# Designing a nanobody against a four helix bundle protein

The target is a four helix bundle protein from Croceivirga radicis.

Target sequence: MSSQAYSNLPVYQKSLALKDLSAAVAHYFAKDYSNYKLSRTASLRDVIANSLITDTSLIIASIENASNATCSASRARNASQINIIIRNLLSYCNGLEKDGVKEREYLNLLRFELKAFRKSFKVWRKSILK

Starting nanobody, numbered sequentially rather than by an antibody scheme: EVQLQASGGGFVQPGGSLRLSCAASGATVSEYNTGWFRQAPGKEREFVSAIFEKLGNYHYYADSVKGRFTISRDNSKNTVYLQMNSLRAEDTATYYCAWSDGIRSIDGWDYWGQGTQVTVSS

Structure prediction before any mutation:
């Protein structure tokens, strides 16, 4: 079994950790809603929960795409996409707080992991855009 | 009242292993987030690992210990463990267990055990 070149990158490992935490947080904040409620009207929390899951999956895909890219323009586009997603994830944490979420410690855990991911992302971005 | 008893520290050579235990009384371990912190002399307390029960039993590890340390719990013994493998000199610290009911920030862990000393030296 061979690994892809990107599977050992610190940024990739951190993206997997960020996705796992984001899914756990999303599940926690959406646990009071049934699936039939989601099909009728989505609350802000339901929208953010879904976005946490889809956006962190997109980070992983963007790292994979940049790692497989043959030109610097494609690597730059994928890195720019990740930077936008980082800002969106912070906005989701802020949105949940403004919506009255009491469990701020889980949002702060997510912010902490996002900060750690961003550090590894900045190092990796320099390596792929030089 | 909630009381935590950490144990299992000791002296070990680099590359060795230790298993820390944190036994609880006055509360059921499965109802709390439980974690391990460490503090080396002259340094700030550092987060090591946790089980976030309130996040669906999510297991978290600091980057410095990921792959070497494993947090676990035994509900029948009301105990949380930290298995520490491939120990390094920089793992030398006093280790503390802590519990949270999930209402406070990650910095606001409510219940703390006494520390147990881990020393990694050749």
């Amino acid at each position: 079994m061979s690994s892809q070149a990107y599977s050992n990158l610190p940024v990739y490992q951190k993206s997997l950790a960020l996705k796992d935490l984001s899914a756990a947080v999303a599940h926690y904040f959406a646990k009071d809603y049934s699936n039939y409620k989601l099909s009728r009207t989505a609350s802000l929390r339901d929208v953010i929960a879904n976005s946490l899951i889809t956006d962190t999956s997109l980070i992983i895909a963007s790292i994979e795409n940049a790692s497989n890219a043959t030109c610097s323009a494609s690597r730059a586009r994928n890195a720019s996409q990740i930077n936008i997603i980082i800002r969106n994830l912070l906005s989701y944490c802020n949105g949940l707080e403004k919506d009255g979420v009491k469990e701020r410690e889980y949002l702060n855990l997510l912010r902490f992991e996002l900060k750690a991911f961003r550090k590894s992302f900045k190092v990796w971005r320099k390596s792929i855009l030089k | 009242e909630v009381q935590l008893q950490a144990s299992g520290g000791g002296f070990v050579q680099p590359g060795g292993s230790l298993r820390l235990s944190c036994a609880a009384s006055g509360a059921t371990v499965s109802e709390y987030n439980t974690g391990w912190f460490r503090q080396a002399p002259g340094k700030e307390r550092e987060f090591v690992s946790a089980i976030f029960e309130k996040l669906g039993n999510y297991h978290y590890y600091a980057d410095s210990v990921k792959g070497r340390f494993t947090i676990s719990r035994d509900n029948s013994k009301n105990t949380v463990y930290l298995q520490m493998n491939s120990l390094r000199a920089e793992d030398t610290a006093t280790y503390y267990c802590a519990w949270s009911d999930g209402i406070r920030s990650i910095d606001g862990w409510d219940y703390w055990g006494q520390g147990t000393q881990v020393t990694v030296s050749s």

All structures and effects on binding described here are inferred by computation, not observed in experiments.

1. The first step pairs G102Q with I103N in the binder's CDR3 loop, and it scores below the starting design. A flexible glycine and a hydrophobic isoleucine both become polar amides. Neither version can be placed reliably on the target, so contacts cannot explain the difference, and the starting design stays.

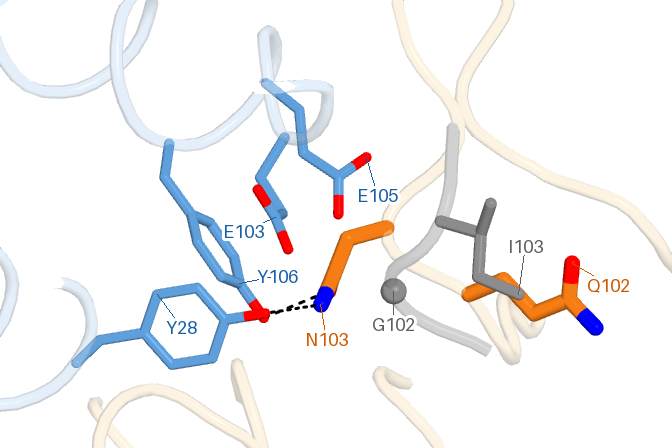
G102Q and I103N near target Tyr28, Glu103, Glu105 and Tyr106, with the old binder overlaid on the new pose, old side chains in gray, new ones in orange and target residues in blue. These views use one predicted model apiece and draw its polar contacts as dashes; some don't hold up in repeat predictions, and the text doesn't count them.

2. Combining L55Y in CDR2 with I103F and I106L in CDR3 is predicted to be deleterious. Two aliphatic side chains become larger aromatics, while the third only changes its branching. The binder's position remains uncertain, no single swap can be blamed, and the set is dropped.

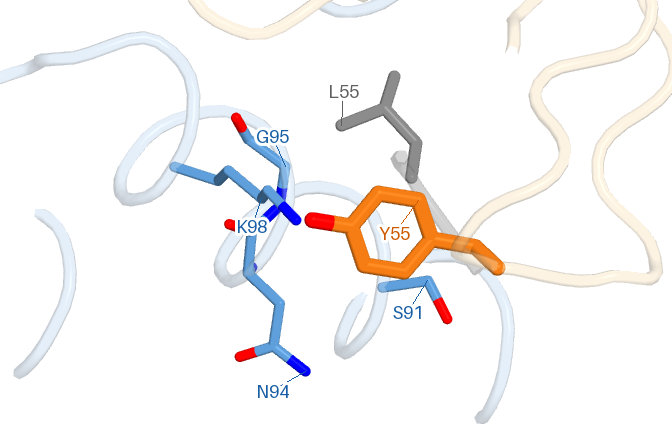
L55Y near target Ser91, Asn94, Gly95 and Lys98, with the old binder overlaid on the new pose.

3. R104H, in CDR3, is predicted to be neutral. A long, positive side chain gives way to a shorter, mostly uncharged ring, with no dependable binding geometry to interpret in either case. The starting design remains the best design so far.

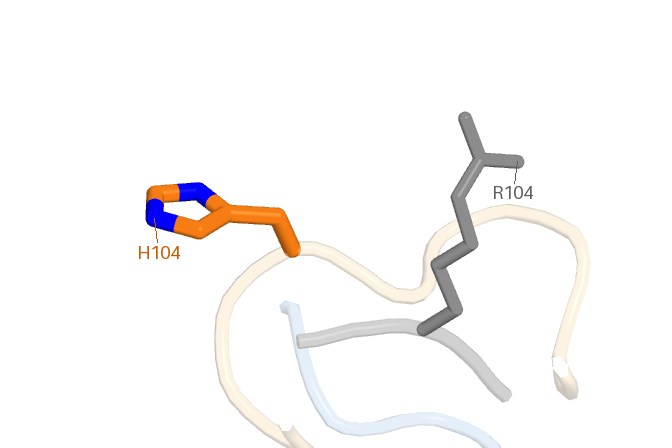
R104H, with the old binder overlaid on the new pose and no target residue near enough to draw.

4. With Y58A in CDR2, the binder scores below the starting design. Cutting the ring back to a methyl group may remove useful surface, but this is a guess, since neither model settles on a site. The swap is discarded.

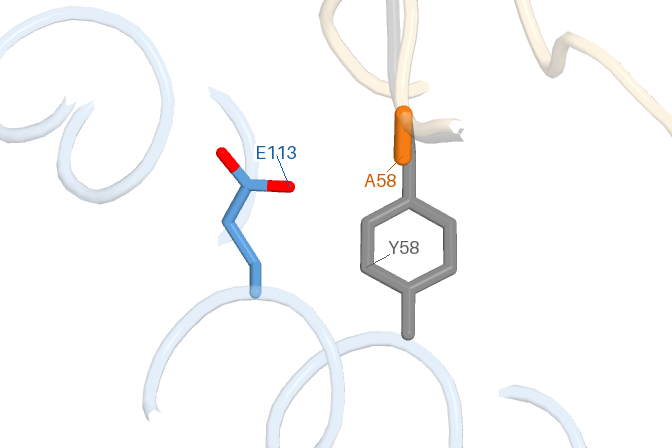
Y58A near target Glu113, with the old binder overlaid on the new pose.

5. Y58F and I106L together score above the starting design, and both are carried forward. The binder now takes up a well-defined position. Its Phe58 lies against Asp20, Leu21 and Ala24 on a target helix, while its Leu106 only grazes target Arg104 and Asn108. Losing the hydroxyl plausibly suits the ring to the nonpolar surface of Leu21 and Ala24, although this step cannot separate the two swaps.

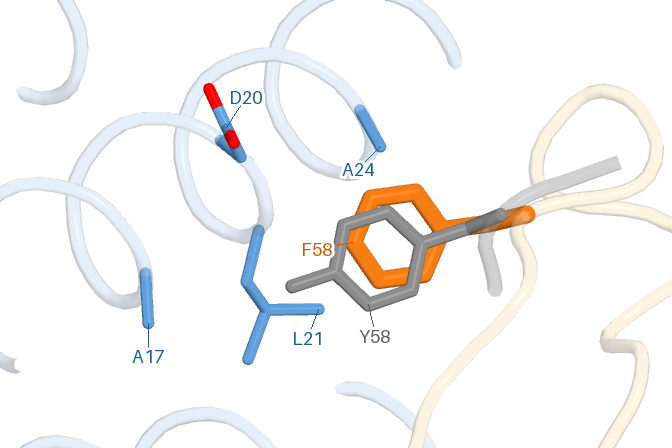
Y58F beside target Ala17, Asp20, Leu21 and Ala24.

6. F58T scores far below the best design so far. The phenylalanine covers target Asp20, Leu21 and Ala24, whereas the threonine variant has no trustworthy placement. A small, partly polar side chain probably cannot cover the same patch, and Phe58 stays.

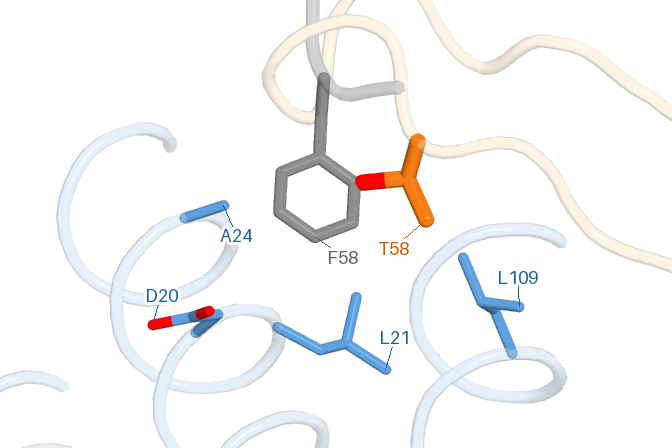
F58T with target Asp20, Leu21, Ala24 and Leu109.

7. F58H is predicted to be strongly deleterious. Histidine offers a flat ring in place of the one resting on target Asp20, Leu21 and Ala24, yet the binder's position becomes uncertain. This suggests that the ring also needs to be nonpolar. The swap is dropped.

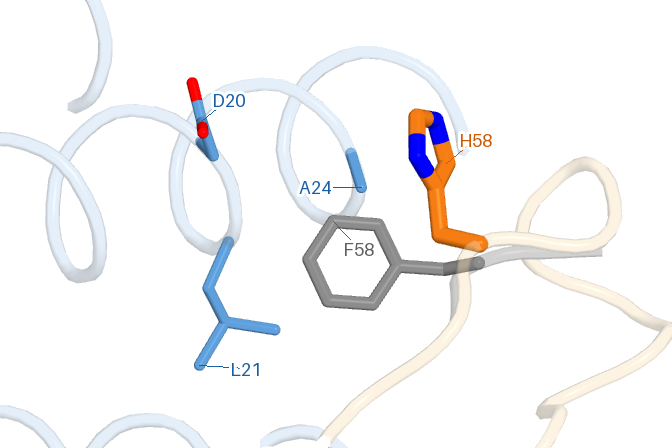
F58H overlaid on the earlier pose, with target Asp20, Leu21 and Ala24.

8. The CDR2 pair K54W and L55V scores far below the best design so far and is set aside. Beforehand, binder Lys54 lies against target Tyr28 and Tyr106, and binder Leu55 meets both tyrosines plus Ala24 and Val25. Afterward, no clear binding mode remains. Tryptophan may be too bulky, valine too short, or both.

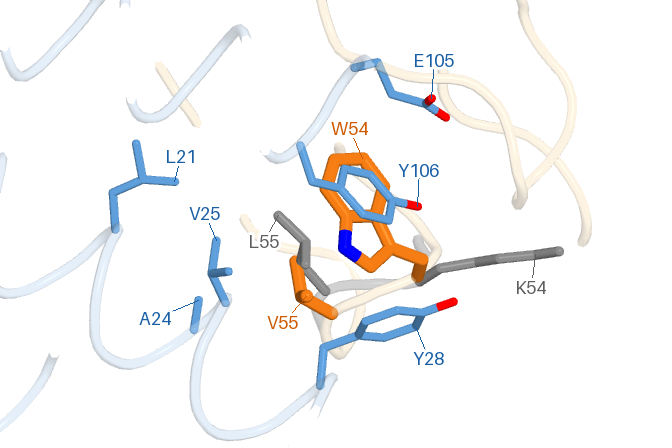
K54W and L55V overlaid on the earlier pose, with target Ala24, Val25, Tyr28 and Tyr106.

9. On its own, L55Q is predicted to be highly deleterious. Leucine nestles among target Ala24, Val25, Tyr28 and Tyr106, but with glutamine the model no longer locates the binder reliably. The likely reason is that burying an amide costs hydrogen bonds to water, which this largely hydrophobic patch cannot replace. Leu55 is retained.

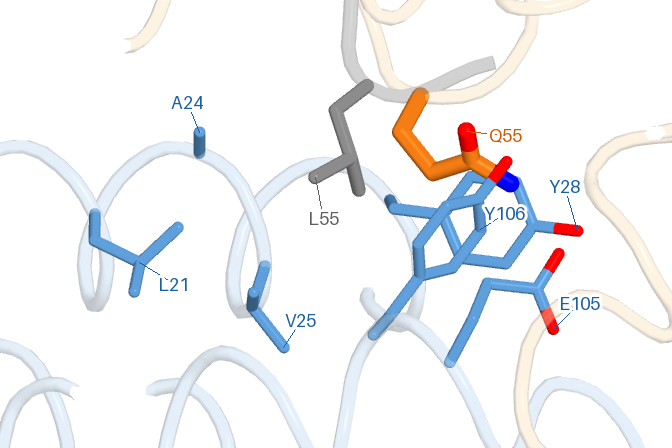
L55Q overlaid on the earlier pose, with target Ala24, Val25, Tyr28 and Tyr106.

10. Three CDR3 swaps, I103L, R104S and D107N, are jointly predicted to be beneficial, and all are kept. None of the old residues touches the target consistently. The new Leu103 rests against target Glu103, while Ser104 and Asn107 still lack a regular partner. Binder Ser100 and the backbone of Gly102 also gain hydrogen bonds to target Glu105. The loop may be settling differently, but the credit belongs to the set.

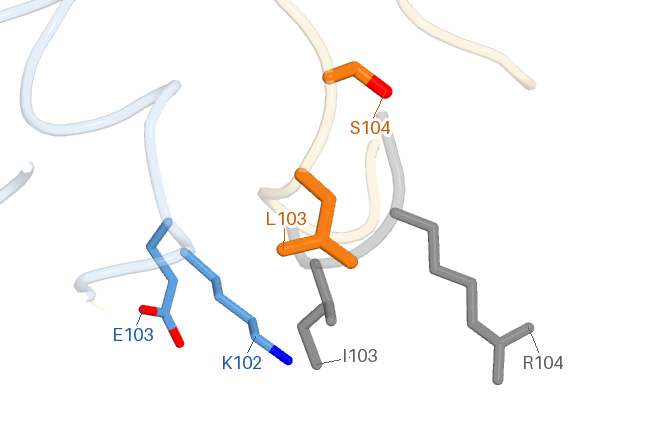
I103L and R104S near target Lys102 and Glu103.

11. S104Y scores below the best design so far, so serine stays. Ser104 has no lasting contact, whereas Tyr104 forms a backbone-to-backbone hydrogen bond with target Glu105. The contacts do not explain the decline, which shows that an added hydrogen bond need not improve a design.

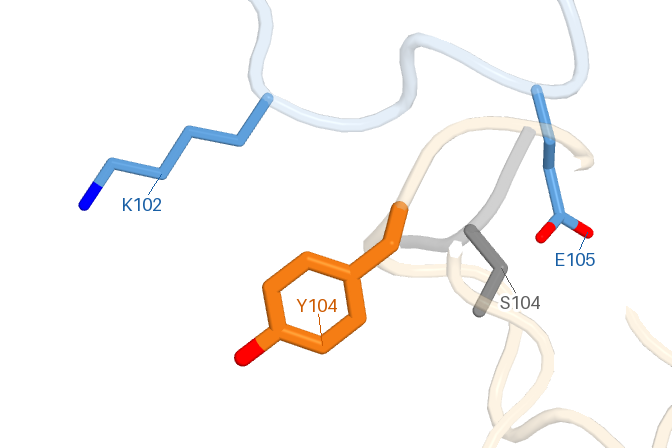
S104Y near target Lys102 and Glu105.

12. Together, K54M, F58L and G102H are predicted to be strongly deleterious, and none is kept. Each alters a residue in contact: binder Lys54 with target Tyr28 and Tyr106, Phe58 with the patch around target Leu21, and Gly102, through its backbone, with target Glu105. The variant has no reliable placement. Losing the charge, the ring or the glycine's flexibility could each contribute.

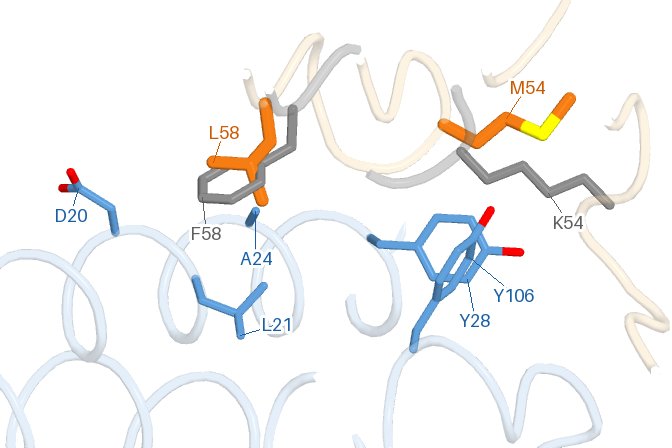
F58L and K54M with target Asp20, Leu21, Ala24, Tyr28 and Tyr106.

13. D101K, a charge reversal in CDR3, scores above the best design so far and is carried forward. Neither residue makes a persistent target contact. Elsewhere, the binder's framework Tyr60 comes to rest against target Glu113, and the hydrogen bonds from Ser100 and Gly102 to target Glu105 disappear. A positive charge may better suit a target face carrying Glu103, Glu105 and Glu113, though no direct contact establishes this.

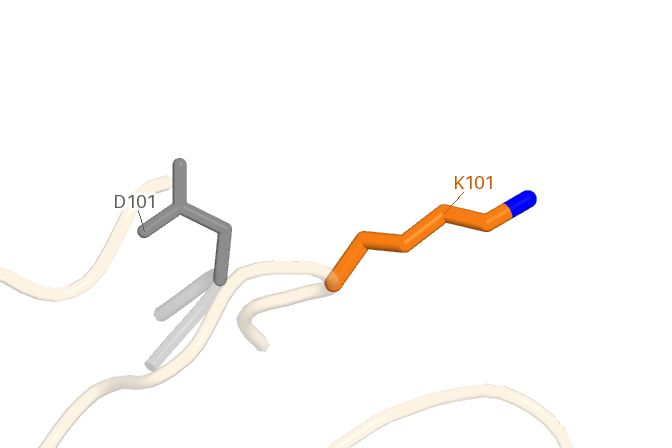
D101K, with no target residue near enough to draw.

14. K54L is predicted to be deleterious. Leucine meets the same target residues as lysine, Tyr28 and Tyr106, so the partners alone do not account for the result. Lysine's longer reach, or its positive charge near aromatic rings, may be the better match, and Lys54 remains.

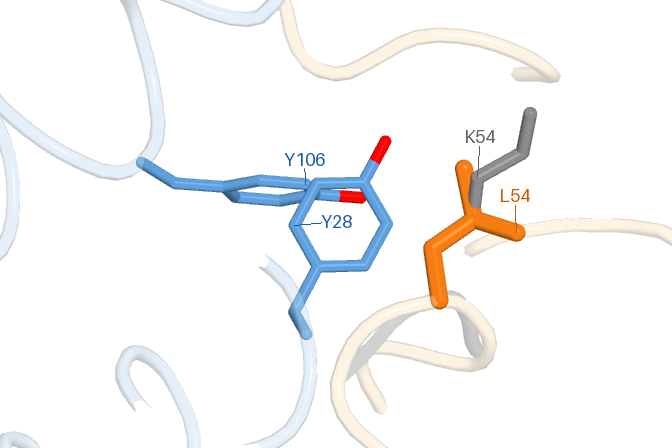
K54L beside target Tyr28 and Tyr106.

15. With F58E, the binder scores far below the best design so far. The ring's contact with target Asp20, Leu21 and Ala24 gives way to an unresolved binding mode. A carboxylate is probably costly to bury here and may also be repelled by Asp20. Phe58 is kept.

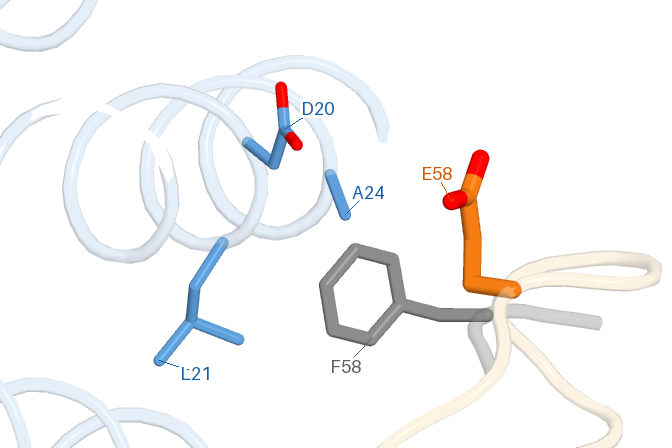
F58E overlaid on the earlier pose, with target Asp20, Leu21 and Ala24.

16. S105G, in CDR3, is predicted to be beneficial and joins the best design so far. Serine and glycine both just brush target Glu105, and binder Phe52 loses its contact with target Tyr106. These contacts offer no clear explanation. Glycine may let the loop adopt a backbone shape that is awkward for serine.

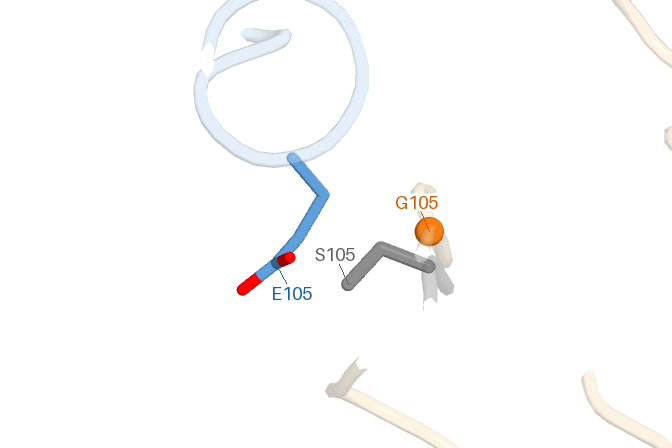
S105G beside target Glu105.

17. The CDR3 combination L103Q, G105N and L106Y scores far below the best design so far and is discarded. Binder Leu103 sits against target Lys102, Glu103 and Tyr106, whereas Gln103 only skims Tyr28 and Glu103. Binder Leu106 meets target Leu109 and Phe112, whereas its tyrosine replacement merely grazes Lys102. Asn105 loses glycine's light touch on target Glu105. Target Tyr106 gains a hydrogen bond from binder Asn33 and contact with binder Phe52, but these apparently cannot offset the lost leucine packing. No swap is isolated as the cause.

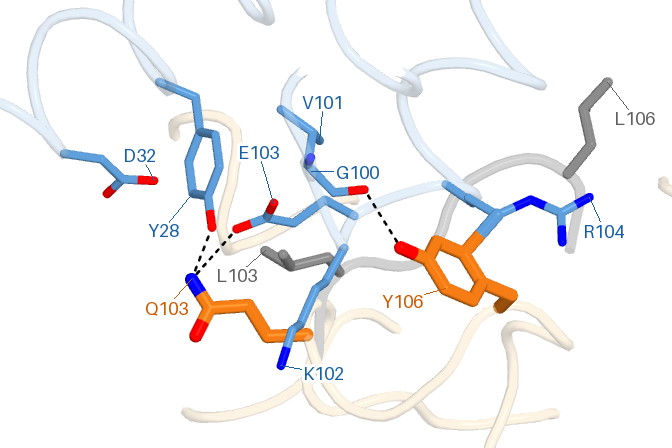
L103Q and L106Y near target Tyr28, Lys102, Glu103 and Arg104, with the old binder overlaid on the new pose.

18. N33F, in CDR1, is predicted to be severely deleterious and is not kept. Asn33 has no consistent target contact, yet phenylalanine leaves the binder's position in doubt. Lost contacts at this residue cannot explain that, but the larger ring may crowd neighboring loops.

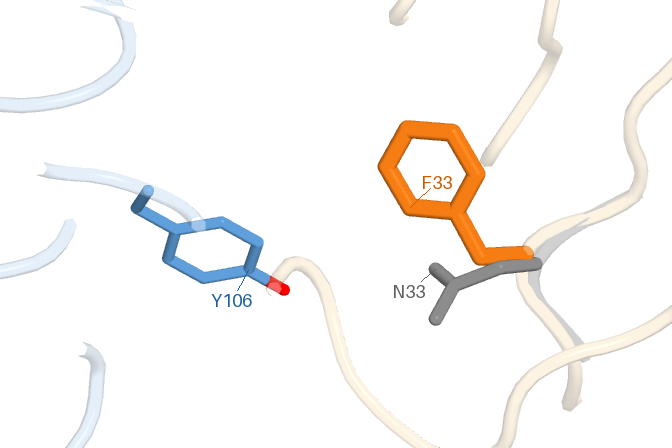
N33F overlaid on the earlier pose, with target Tyr106.

The best design overall is the one from step 16, which carries Y58F, D101K, I103L, R104S, S105G, I106L and D107N. It scores far above the start, and its interface is predicted with confidence.

Final sequence: EVQLQASGGGFVQPGGSLRLSCAASGATVSEYNTGWFRQAPGKEREFVSAIFEKLGNFHYYADSVKGRFTISRDNSKNTVYLQMNSLRAEDTATYYCAWSKGLSGLNGWDYWGQGTQVTVSS

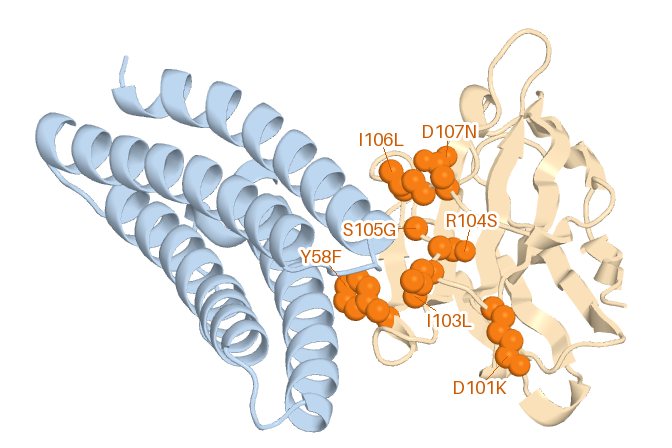
The final complex, with the target in pale blue, the binder in pale orange and the side chains that differ from the start as orange spheres.

For this target, the predictions favor a hydrophobic core in the binder's CDR2. Position 58 needs a nonpolar aromatic ring against target Asp20, Leu21 and Ala24, and position 55 favors leucine among target Ala24, Val25, Tyr28 and Tyr106. At position 54, lysine suits the two tyrosines better than leucine does.

In CDR3, the models favor Leu103 against target Lys102, Glu103 and Tyr106, and Leu106 against target Leu109 and Phe112, although neither position is tested alone. They also prefer Lys101 and Gly105, despite little or no direct contact. Three unvaried binder residues complete the modelled interface. Phe52 and Tyr60 lie against target Leu109, Tyr60 hydrogen bonds to target Glu113, and Asp63 forms a salt bridge with target Lys14 while sitting near the like charge of Glu113.

The predictions argue against small, polar or acidic side chains at binder position 58, a polar amide at 55, phenylalanine at 33, tyrosine at 104, and replacing both CDR3 leucines and Gly105 with more polar residues at once.